# Designing a minibinder for a chagasin domain protein

The target is a proteinase inhibitor I42 chagasin domain-containing protein from unclassified Spirochaetota.

Target sequence: MEKTDAIQLKGMTNVTAAIGDEFVYSGVVHGSVGFTMSYQFDGDPAIEMTGETLEYFHPEKMKAGMKGADEATLTWKFKAVAAGKVTVHFIKEYRFKEESRETIKIIVK

Starting binder: NKGSLFSEPEQDFRAFMIHYAARRKLLAGASPEEVLAFLEEQVKYAPPEIQEKLRRKVGQIIKNHMRVKLLRLQ

Co-folded model of the target and the binder:
């Protein structure tokens, strides 16, 4: 069992990591209602987004084409690729307007 | 000759799917130019204000991705 757990970013404010460390962030989105999520980096290009998954709460309803059934968990994976200081903002939006954000400062050594 | 071709919920869903597709394309190695061409095709019949908002958001997505790509070009 060599695979280490990715660092869960939700709820953190300051994180210290090493090159090669992985991170995850998840949030609920509901595109057909206008609720979306985005992320922004500020500072050094120390972290890259390496993966994205969208997991519908009701995949059967999505397959059936039911309107409004697209509520989902959106998950991003990130990897530390260089030393540096980066700030990441996870932004919840309603119809292109910011509703809230979560800001995490990451130092990669 | 008609106004908007999209209902408001349909515009919301399409906007979400465009953002999702843009990120997926970048993860798969698409260039910024390819992603912007995709965007322009997807929004050409949308209201102008929706086109502008989507261009701004996709531009932000590209900018975030290119920071990492520049590091990799070393």
């Amino acid at each position: 069992m060599e695979k280490t757990d990715a660092i869960q970013l939700k709820g953190m404010t300051n994180v210290t990591a090493a090159i090669g460390d992985e991170f995850v962030y998840s949030g609920v989105v509901h595109g057909s209602v206008g609720f979306t999520m985005s992320y922004q980096f500020d500072g050094d290009p120390a972290i890259e987004m390496t993966g994205e998954t969208l997991e519908y709460f009701h995949p059967e309803k999505m397959k059936a084409g039911m309107k409004g059934a697209d509520e989902a968990t959106l998950t991003w994976k990130f990897k530390a690729v260089a030393a540096g200081k980066v700030t990441v903002h996870f932004i919840k939006e309603y119809r292109f307007k910011e509703e809230s954000r979560e800001t995490i400062k990451i130092i990669v050594k | 000759n008609k106004g908007s071709l999209f209902s408001e919920p349909e515009q919301d869903f399409r906007a979400f799917m465009i953002h999702y597709a843009a990120r997926r394309k970048l993860l798969a190695g698409a260039s910024p130019e390819e992603v912007l061409a995709f965007l322009e095709e997807q929004v050409k019949y949308a209201p102008p204000e929706i086109q502008e908002k989507l261009r701004r958001k996709v531009g932000q997505i590209i900018k975030n991705h290119m920071r990492v790509k520049l590091l990799r070009l070393q």

All structures and binding outcomes here come from computer prediction, not from measurement.

## Round 1: p.Asp12Asn, p.Arg24Gln, p.Lys53Glu

Q: In the binder's first helix, Asp12 forms a salt bridge with target Arg95, and Arg24 hydrogen-bonds to the backbone of target Glu52. In its third helix, Lys53 rests on target Phe96. Would this variant be preferred over the starting design?

A: Yes, it is predicted to bind far better and becomes the running best. Asn12 trades the salt bridge for a hydrogen bond to the backbone of target Ser32. Gln24 bonds to both backbone and side chain of target Glu52, and Glu53 stays on Phe96. The new hydrogen bonds may help, though no substitution can be credited alone.

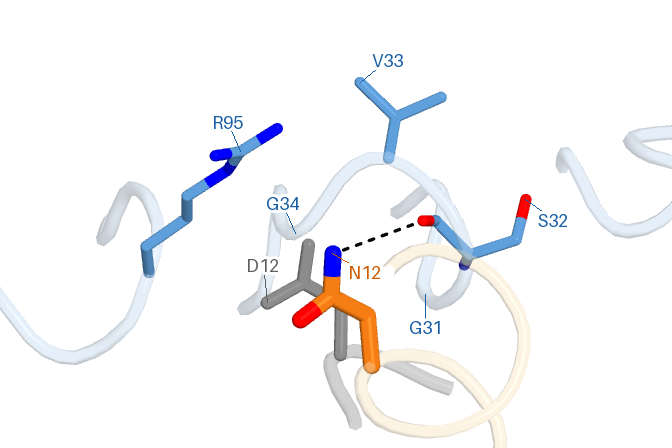
Binder p.Asp12Asn near target Ser32, Gly34 and Arg95, with the old side chain gray, the new one orange and target residues blue. These views use one predicted model apiece and draw its polar contacts as dashes; only those that persist from model to model count as bonds in the text.

## Round 2: p.Phe13Asn, p.Phe16Ile, p.Arg23Leu

Q: Binder Phe13 touches target Ser32, Met62 and Asp70, while Phe16 covers target Val29, Gly31, Thr36 and Leu54. Binder Arg23 lies against target Met49 and pairs with Glu52. Do these substitutions reduce affinity?

A: Yes, predicted affinity falls sharply, and the binder finds no reliable placement. Losing aromatic surface and a salt bridge together is probably too much.

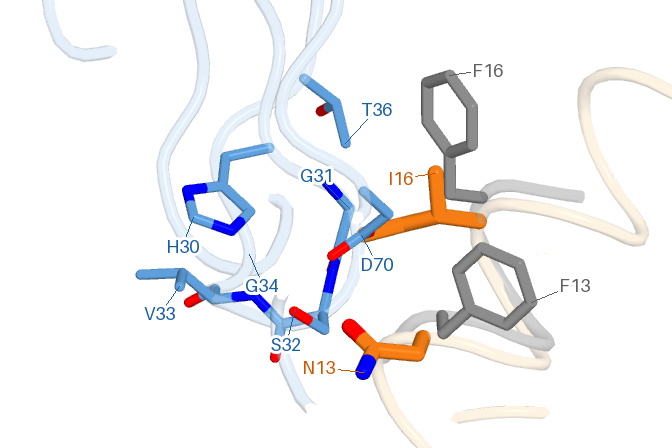
Binder p.Phe16Ile and p.Phe13Asn, overlaid on the earlier pose near target Gly31, Ser32, Thr36 and Asp70.

## Round 3: p.Phe13Thr, p.Arg23Ile

Q: Would replacing the binder's ring beside target Met62 and its charged partner for target Glu52, while keeping Phe16, tighten or loosen the grip?

A: The modelled grip loosens greatly, again without a trustworthy pose. Threonine is much smaller than phenylalanine and isoleucine cannot form a salt bridge, so either could be responsible.

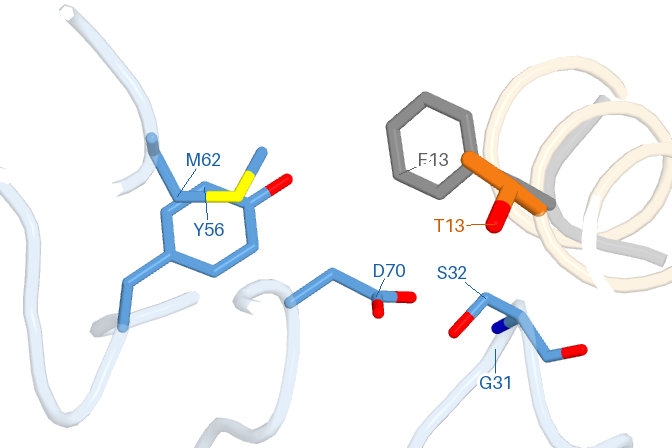
Binder p.Phe13Thr, overlaid on the earlier pose near target Ser32, Met62 and Asp70.

## Round 4: p.Glu8Arg, p.Asn12Asp, p.Gln60Arg

Q: Binder Glu8 pairs with target Arg95, Asn12 bonds to target Ser32, and Gln60 grazes target Gln40. What happens to binding with these substitutions?

A: Predicted binding is roughly unchanged, and the running best stays. Arg8 puts a like charge beside target Arg95, but Asp12 restores its own salt bridge there, perhaps compensating. Arg60 still only grazes the target.

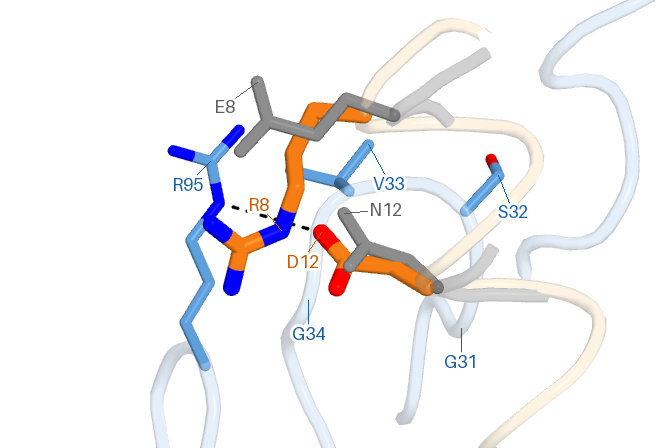
Binder p.Asn12Asp and p.Glu8Arg near target Ser32 and Arg95.

## Round 5: p.Glu8Asp, p.Leu27Arg, p.Lys57Tyr

Q: Binder Glu8 pairs with target Arg95, and Leu27 lies over target Met49, Thr50 and Gly51. Binder Lys57 pairs with target Glu93 and leans on Phe96. How does this variant stack up against the running best?

A: Far behind in the prediction, with no dependable pose. Tyrosine cannot keep the salt bridge, and arginine brings charge to a spot that suited leucine. Both are plausible costs.

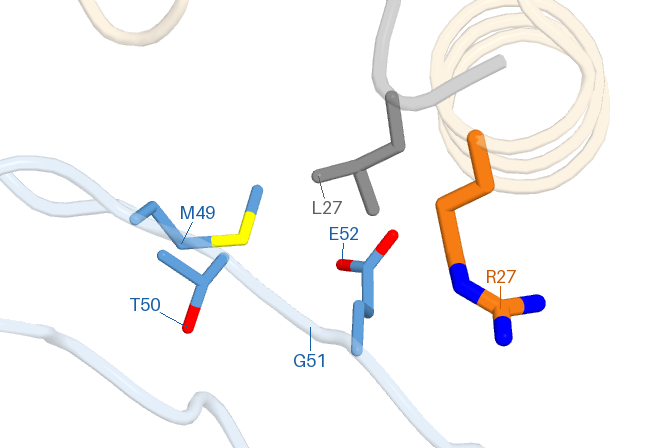
Binder p.Leu27Arg, overlaid on the earlier pose near target Met49, Thr50 and Gly51.

## Round 6: p.Leu27Thr, p.Glu53Arg

Q: Binder Leu27 covers target Met49 through Gly51, and Glu53 touches target Phe96. Does this variant hold on more tightly?

A: Seemingly not; its predicted grip loosens. Thr27 hardly reaches target Met49 and Thr50, while Arg53 keeps the Phe96 contact. Lost packing is a likely cause, although the charge reversal may also matter.

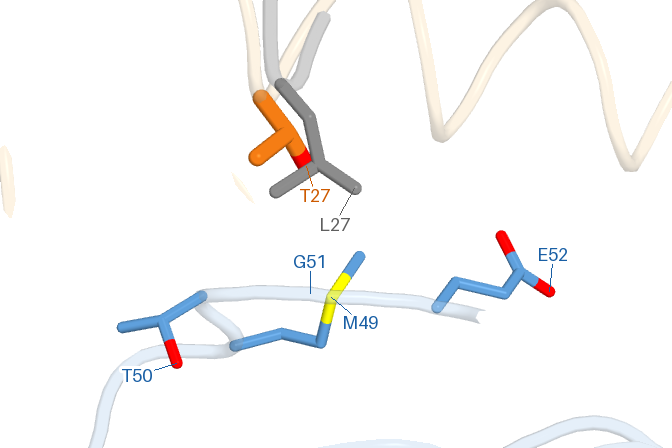
Binder p.Leu27Thr beside target Met49, Thr50 and Gly51.

## Round 7: p.Phe13Tyr, p.Arg23Phe, p.Gln60Met

Q: Binder Phe13 sits against target Ser32, Met62 and Asp70, Arg23 pairs with target Glu52, and Gln60 brushes target Gln40. Would this variant be preferred?

A: No, the running best is predicted to bind far better, and the variant cannot be placed with confidence. Tyrosine preserves the ring at 13, so suspicion falls mainly on losing Arg23.

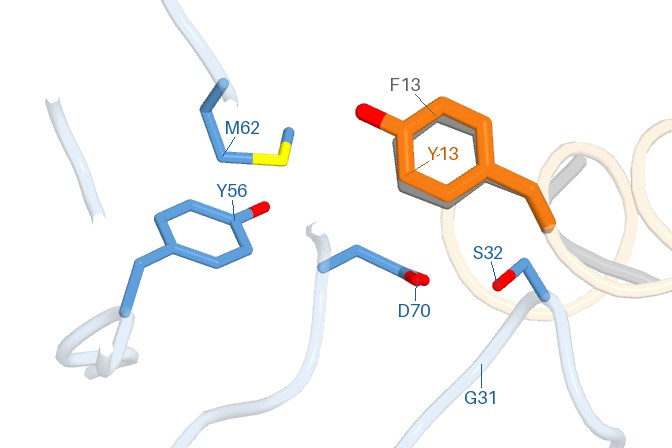
Binder p.Phe13Tyr near target Ser32, Met62 and Asp70.

## Round 8: p.Tyr20Trp, p.Glu53Tyr, p.Val68Trp

Q: Binder Tyr20 touches target Glu52, Leu54 and Leu74, Glu53 meets target Phe96, and Val68 nestles against target Pro45, Glu48 and Val81. Do these larger rings reduce affinity?

A: Yes, computed affinity drops greatly. Trp20 keeps the old contacts, and Tyr53 adds a hydrogen bond to target Glu93. However, Trp68 has no stable contact, and binder Arg72 loses its salt bridge to target Glu48. Tryptophan may be too bulky for valine's place.

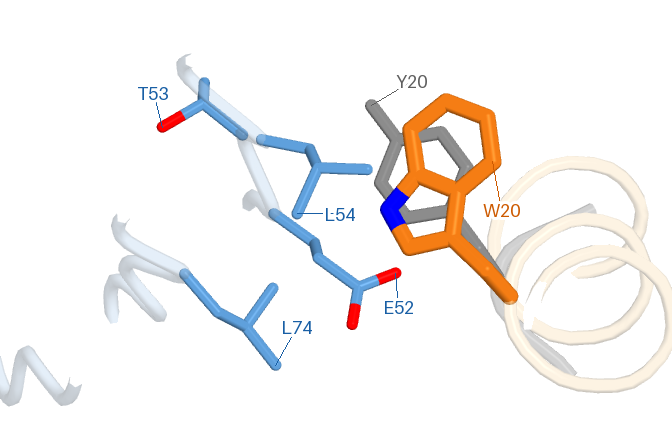
Binder p.Tyr20Trp near target Glu52, Leu54 and Leu74.

## Round 9: p.Gln24Arg, p.Arg67Lys

Q: Binder Gln24 hydrogen-bonds to target Glu52, and Arg67 to the backbone of target Gly43. Would these substitutions tighten or loosen the grip?

A: Loosen it, according to the prediction. Arg24 only skims target Glu52 despite their opposite charges, and Lys67 rests on target Pro45 without the backbone bond. Well-placed hydrogen bonds seem to matter more here than positive charge alone.

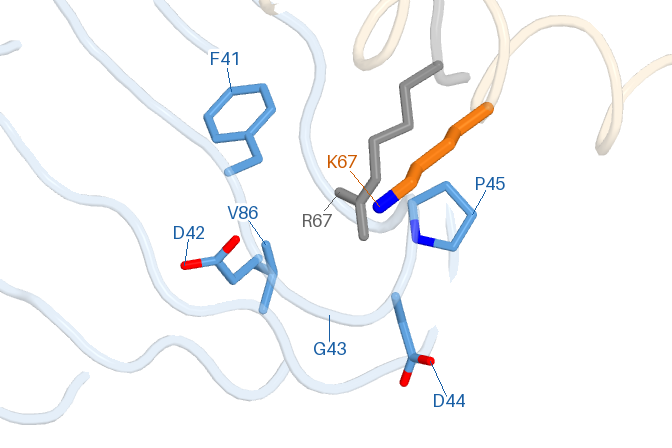
Binder p.Arg67Lys near target Phe41, Gly43, Asp44 and Pro45.

## Round 10: p.Glu53Leu, p.Asn64Lys

Q: Binder Glu53 touches target Phe96, while Asn64 lies against target Tyr39 and hydrogen-bonds to its backbone. What happens to binding?

A: Predicted binding gets much weaker, and no convincing pose emerges. A long, charged lysine may fit poorly where compact asparagine meets the target's strand, though Leu53 could contribute.

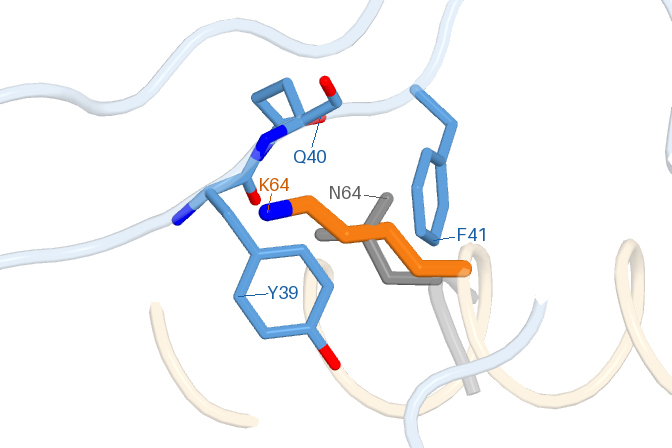
Binder p.Asn64Lys, overlaid on the earlier pose near target Tyr39, Gln40 and Phe41.

## Round 11: p.Pro9Glu, p.Tyr20Ile

Q: Binder Pro9 just brushes target Ser32, and Tyr20 lies on target Glu52, Leu54 and Leu74. How does this variant stack up?

A: Ahead on predicted binding, so it becomes the running best. Both new residues touch the target only lightly, but binder Arg23 now reaches target Trp76, and Arg67 regains target Phe41. A smaller residue at 20 may let its neighbors settle, or replacing proline may help the helix. The contacts do not decide between these.

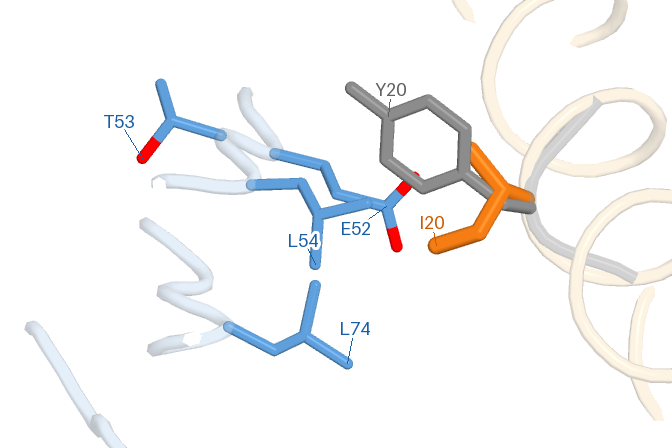
Binder p.Tyr20Ile near target Glu52, Leu54 and Leu74.

## Round 12: p.Asn12Met, p.Glu53Asn, p.Asn64Leu

Q: Binder Asn12 and Asn64 bond to the backbones of target Ser32 and Tyr39, respectively, and Glu53 touches target Phe96. Does this variant hold on more tightly?

A: Seemingly not; its modelled grip stays similar, and the running best stands. Met12 touches target Ser32, Arg95 and Phe96, Leu64 covers target Tyr39 through Phe41, and Asn53 stays on Phe96. Nonpolar packing may offset the lost hydrogen bonds.

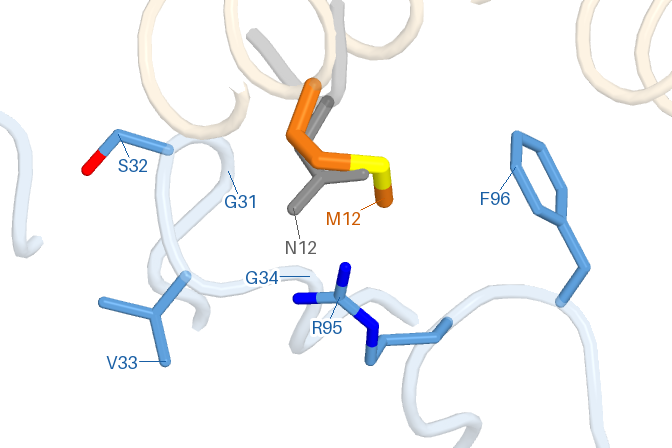
Binder p.Asn12Met near target Ser32, Arg95 and Phe96.

## Round 13: p.Glu8Leu, p.Phe13Tyr

Q: Binder Glu8 pairs with target Arg95, and Phe13 contacts target Ser32, Met62 and Asp70. Would this variant be preferred?

A: No, neither is predicted to bind appreciably better, so nothing carries forward. Leu8 rests against target Arg95, suggesting that salt bridge is dispensable. Tyr13 keeps target Ser32 and Asp70, and its tolerance here points further toward Arg23 in round 7.

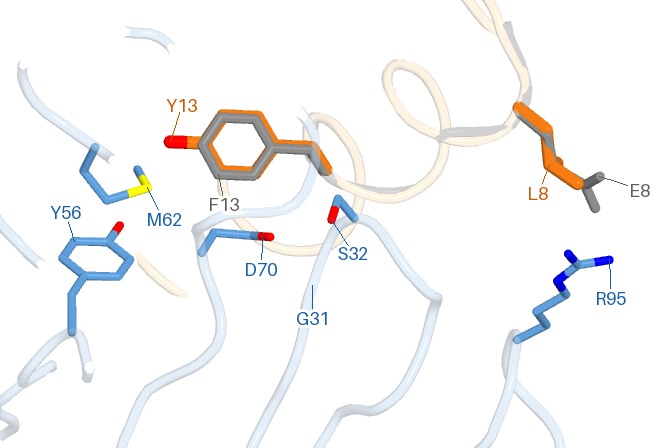
Binder p.Phe13Tyr and p.Glu8Leu near target Ser32, Met62, Asp70 and Arg95.

## Round 14: p.Glu9Ile, p.Arg23Met, p.Leu27Asp

Q: Binder Glu9 skims target Ser32. Binder Arg23 pairs with target Glu52 and touches Met49 and Trp76, while Leu27 covers target Met49 through Gly51. Do these substitutions reduce affinity?

A: Yes, expected affinity falls steeply, leaving the pose uncertain. Methionine offers length without charge, and aspartate puts negative charge near target Glu52, so both probably suit this patch poorly.

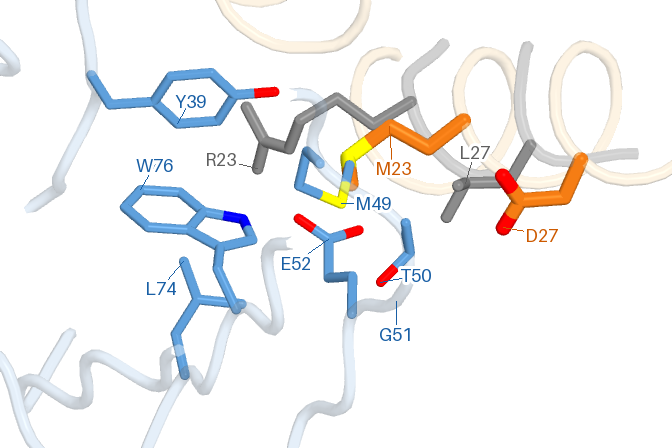
Binder p.Leu27Asp and p.Arg23Met, overlaid on the earlier pose near target Met49, Glu52 and Trp76.

## Round 15: p.Phe16Leu, p.His19Met, p.Leu71Ala

Q: Binder Phe16 covers target Val29, Gly31, Thr36 and Leu54, His19 grazes target Phe96, and Leu71 touches target Pro45. Would these substitutions tighten or loosen the grip?

A: The predicted grip tightens, making this the running best. Leu16 gives up target Leu54, which binder Met17 picks up. Met19 reaches target Thr36, and Ala71 still touches Pro45. Binder Phe13 also gains a backbone-to-backbone hydrogen bond with target Gly31. Together these suggest a snugger seat for the first helix.

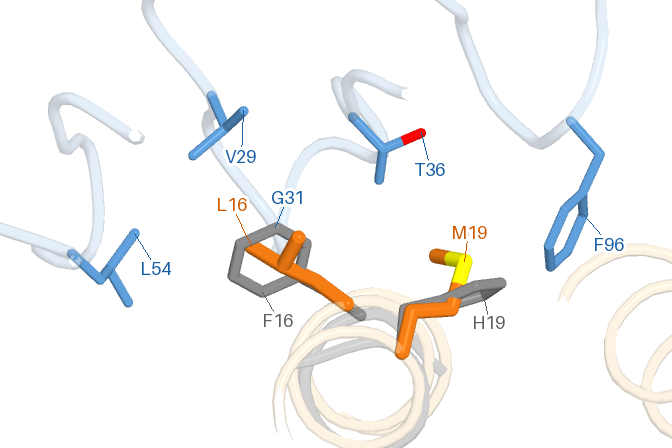
Binder p.Phe16Leu and p.His19Met near target Val29, Gly31, Thr36 and Leu54.

## Round 16: p.Arg23Lys, p.Leu54Tyr, p.Arg67Met

Q: Binder Arg23 pairs with target Glu52 and touches Met49 and Trp76. Binder Leu54 meets target Phe96, and Arg67 bonds to the backbones of target Gly43 and Asp44. What happens to binding?

A: It is predicted to weaken. Lys23 keeps the salt bridge but loses target Trp76, Tyr54 stays on Phe96, and Met67 lies against the loop without hydrogen bonds. Arginine's broad, hydrogen-bonding tip may be missed at either site.

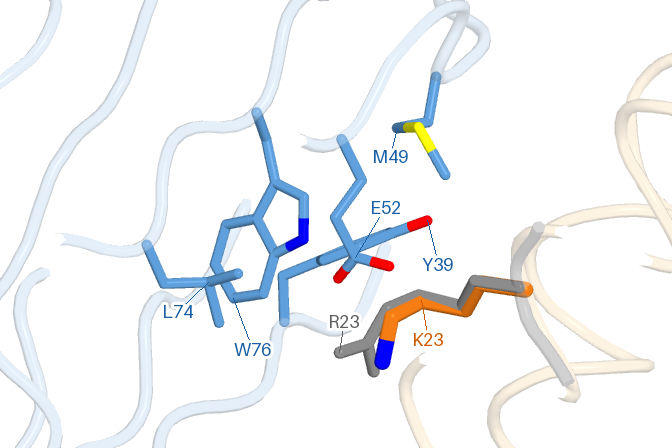
Binder p.Arg23Lys near target Met49, Glu52 and Trp76.

## Round 17: p.Leu27Phe, p.Ala71Val

Q: Binder Leu27 covers target Met49 through Gly51, and Ala71 touches target Pro45. How does this variant stack up?

A: Behind the running best on predicted binding. Both larger residues keep their contacts, but binder Gln24 loses its bond to the backbone of target Glu52. The nearby Phe27 may nudge the helix, though the contacts leave the cause unclear.

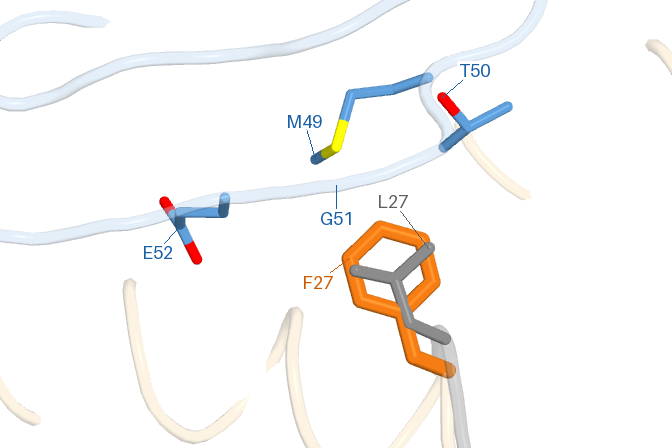
Binder p.Leu27Phe beside target Met49, Thr50 and Gly51.

## The final design

The round 15 design is the overall best, predicted to bind far better than the start. It carries p.Asp12Asn, p.Arg24Gln and p.Lys53Glu from round 1, p.Pro9Glu and p.Tyr20Ile from round 11, and p.Phe16Leu, p.His19Met and p.Leu71Ala from round 15.

Final binder: NKGSLFSEEEQNFRALMIMIAARQKLLAGASPEEVLAFLEEQVKYAPPEIQEELRRKVGQIIKNHMRVKLARLQ

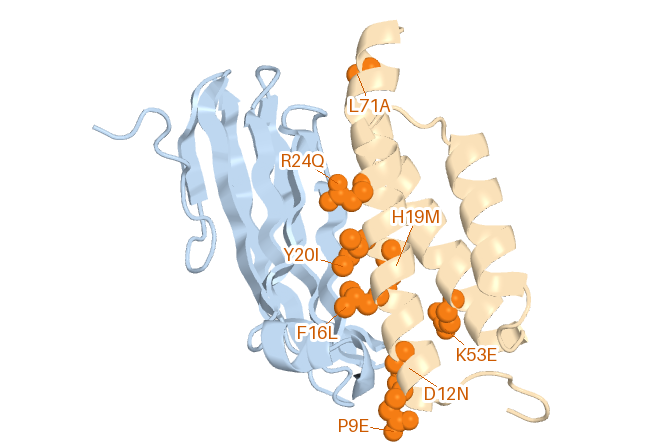
The final complex, with the target pale blue, the binder pale orange and side chains that differ from the start as orange spheres.

## What this target wants

Because substitutions came in groups, these preferences are inferences. Along the binder's first helix, the predictions favor an aromatic ring at 13 beside target Ser32 and Asp70, and medium-sized nonpolar residues at 16, 19 and 20 facing the target's strands. Around target Met49 through Glu52, they favor arginine at 23 for its salt bridge and packing, glutamine at 24 for hydrogen bonding, and leucine at 27.

On the third helix, they favor keeping Lys57 opposite target Glu93, asparagine or leucine at 64 against target Tyr39, and Arg67 bonded to the target's Gly43 loop. Compact Val68 and Ala71 suit the surface around target Pro45. Binder positions 8 and 12 appear more forgiving.

The predictions argue against uncharged residues at 23, small polar residues at 13, and charged, smaller or bulkier replacements for Leu27. Lysine at 64, tryptophan at 68 and giving up arginine at 67 also appear only in variants predicted to bind worse.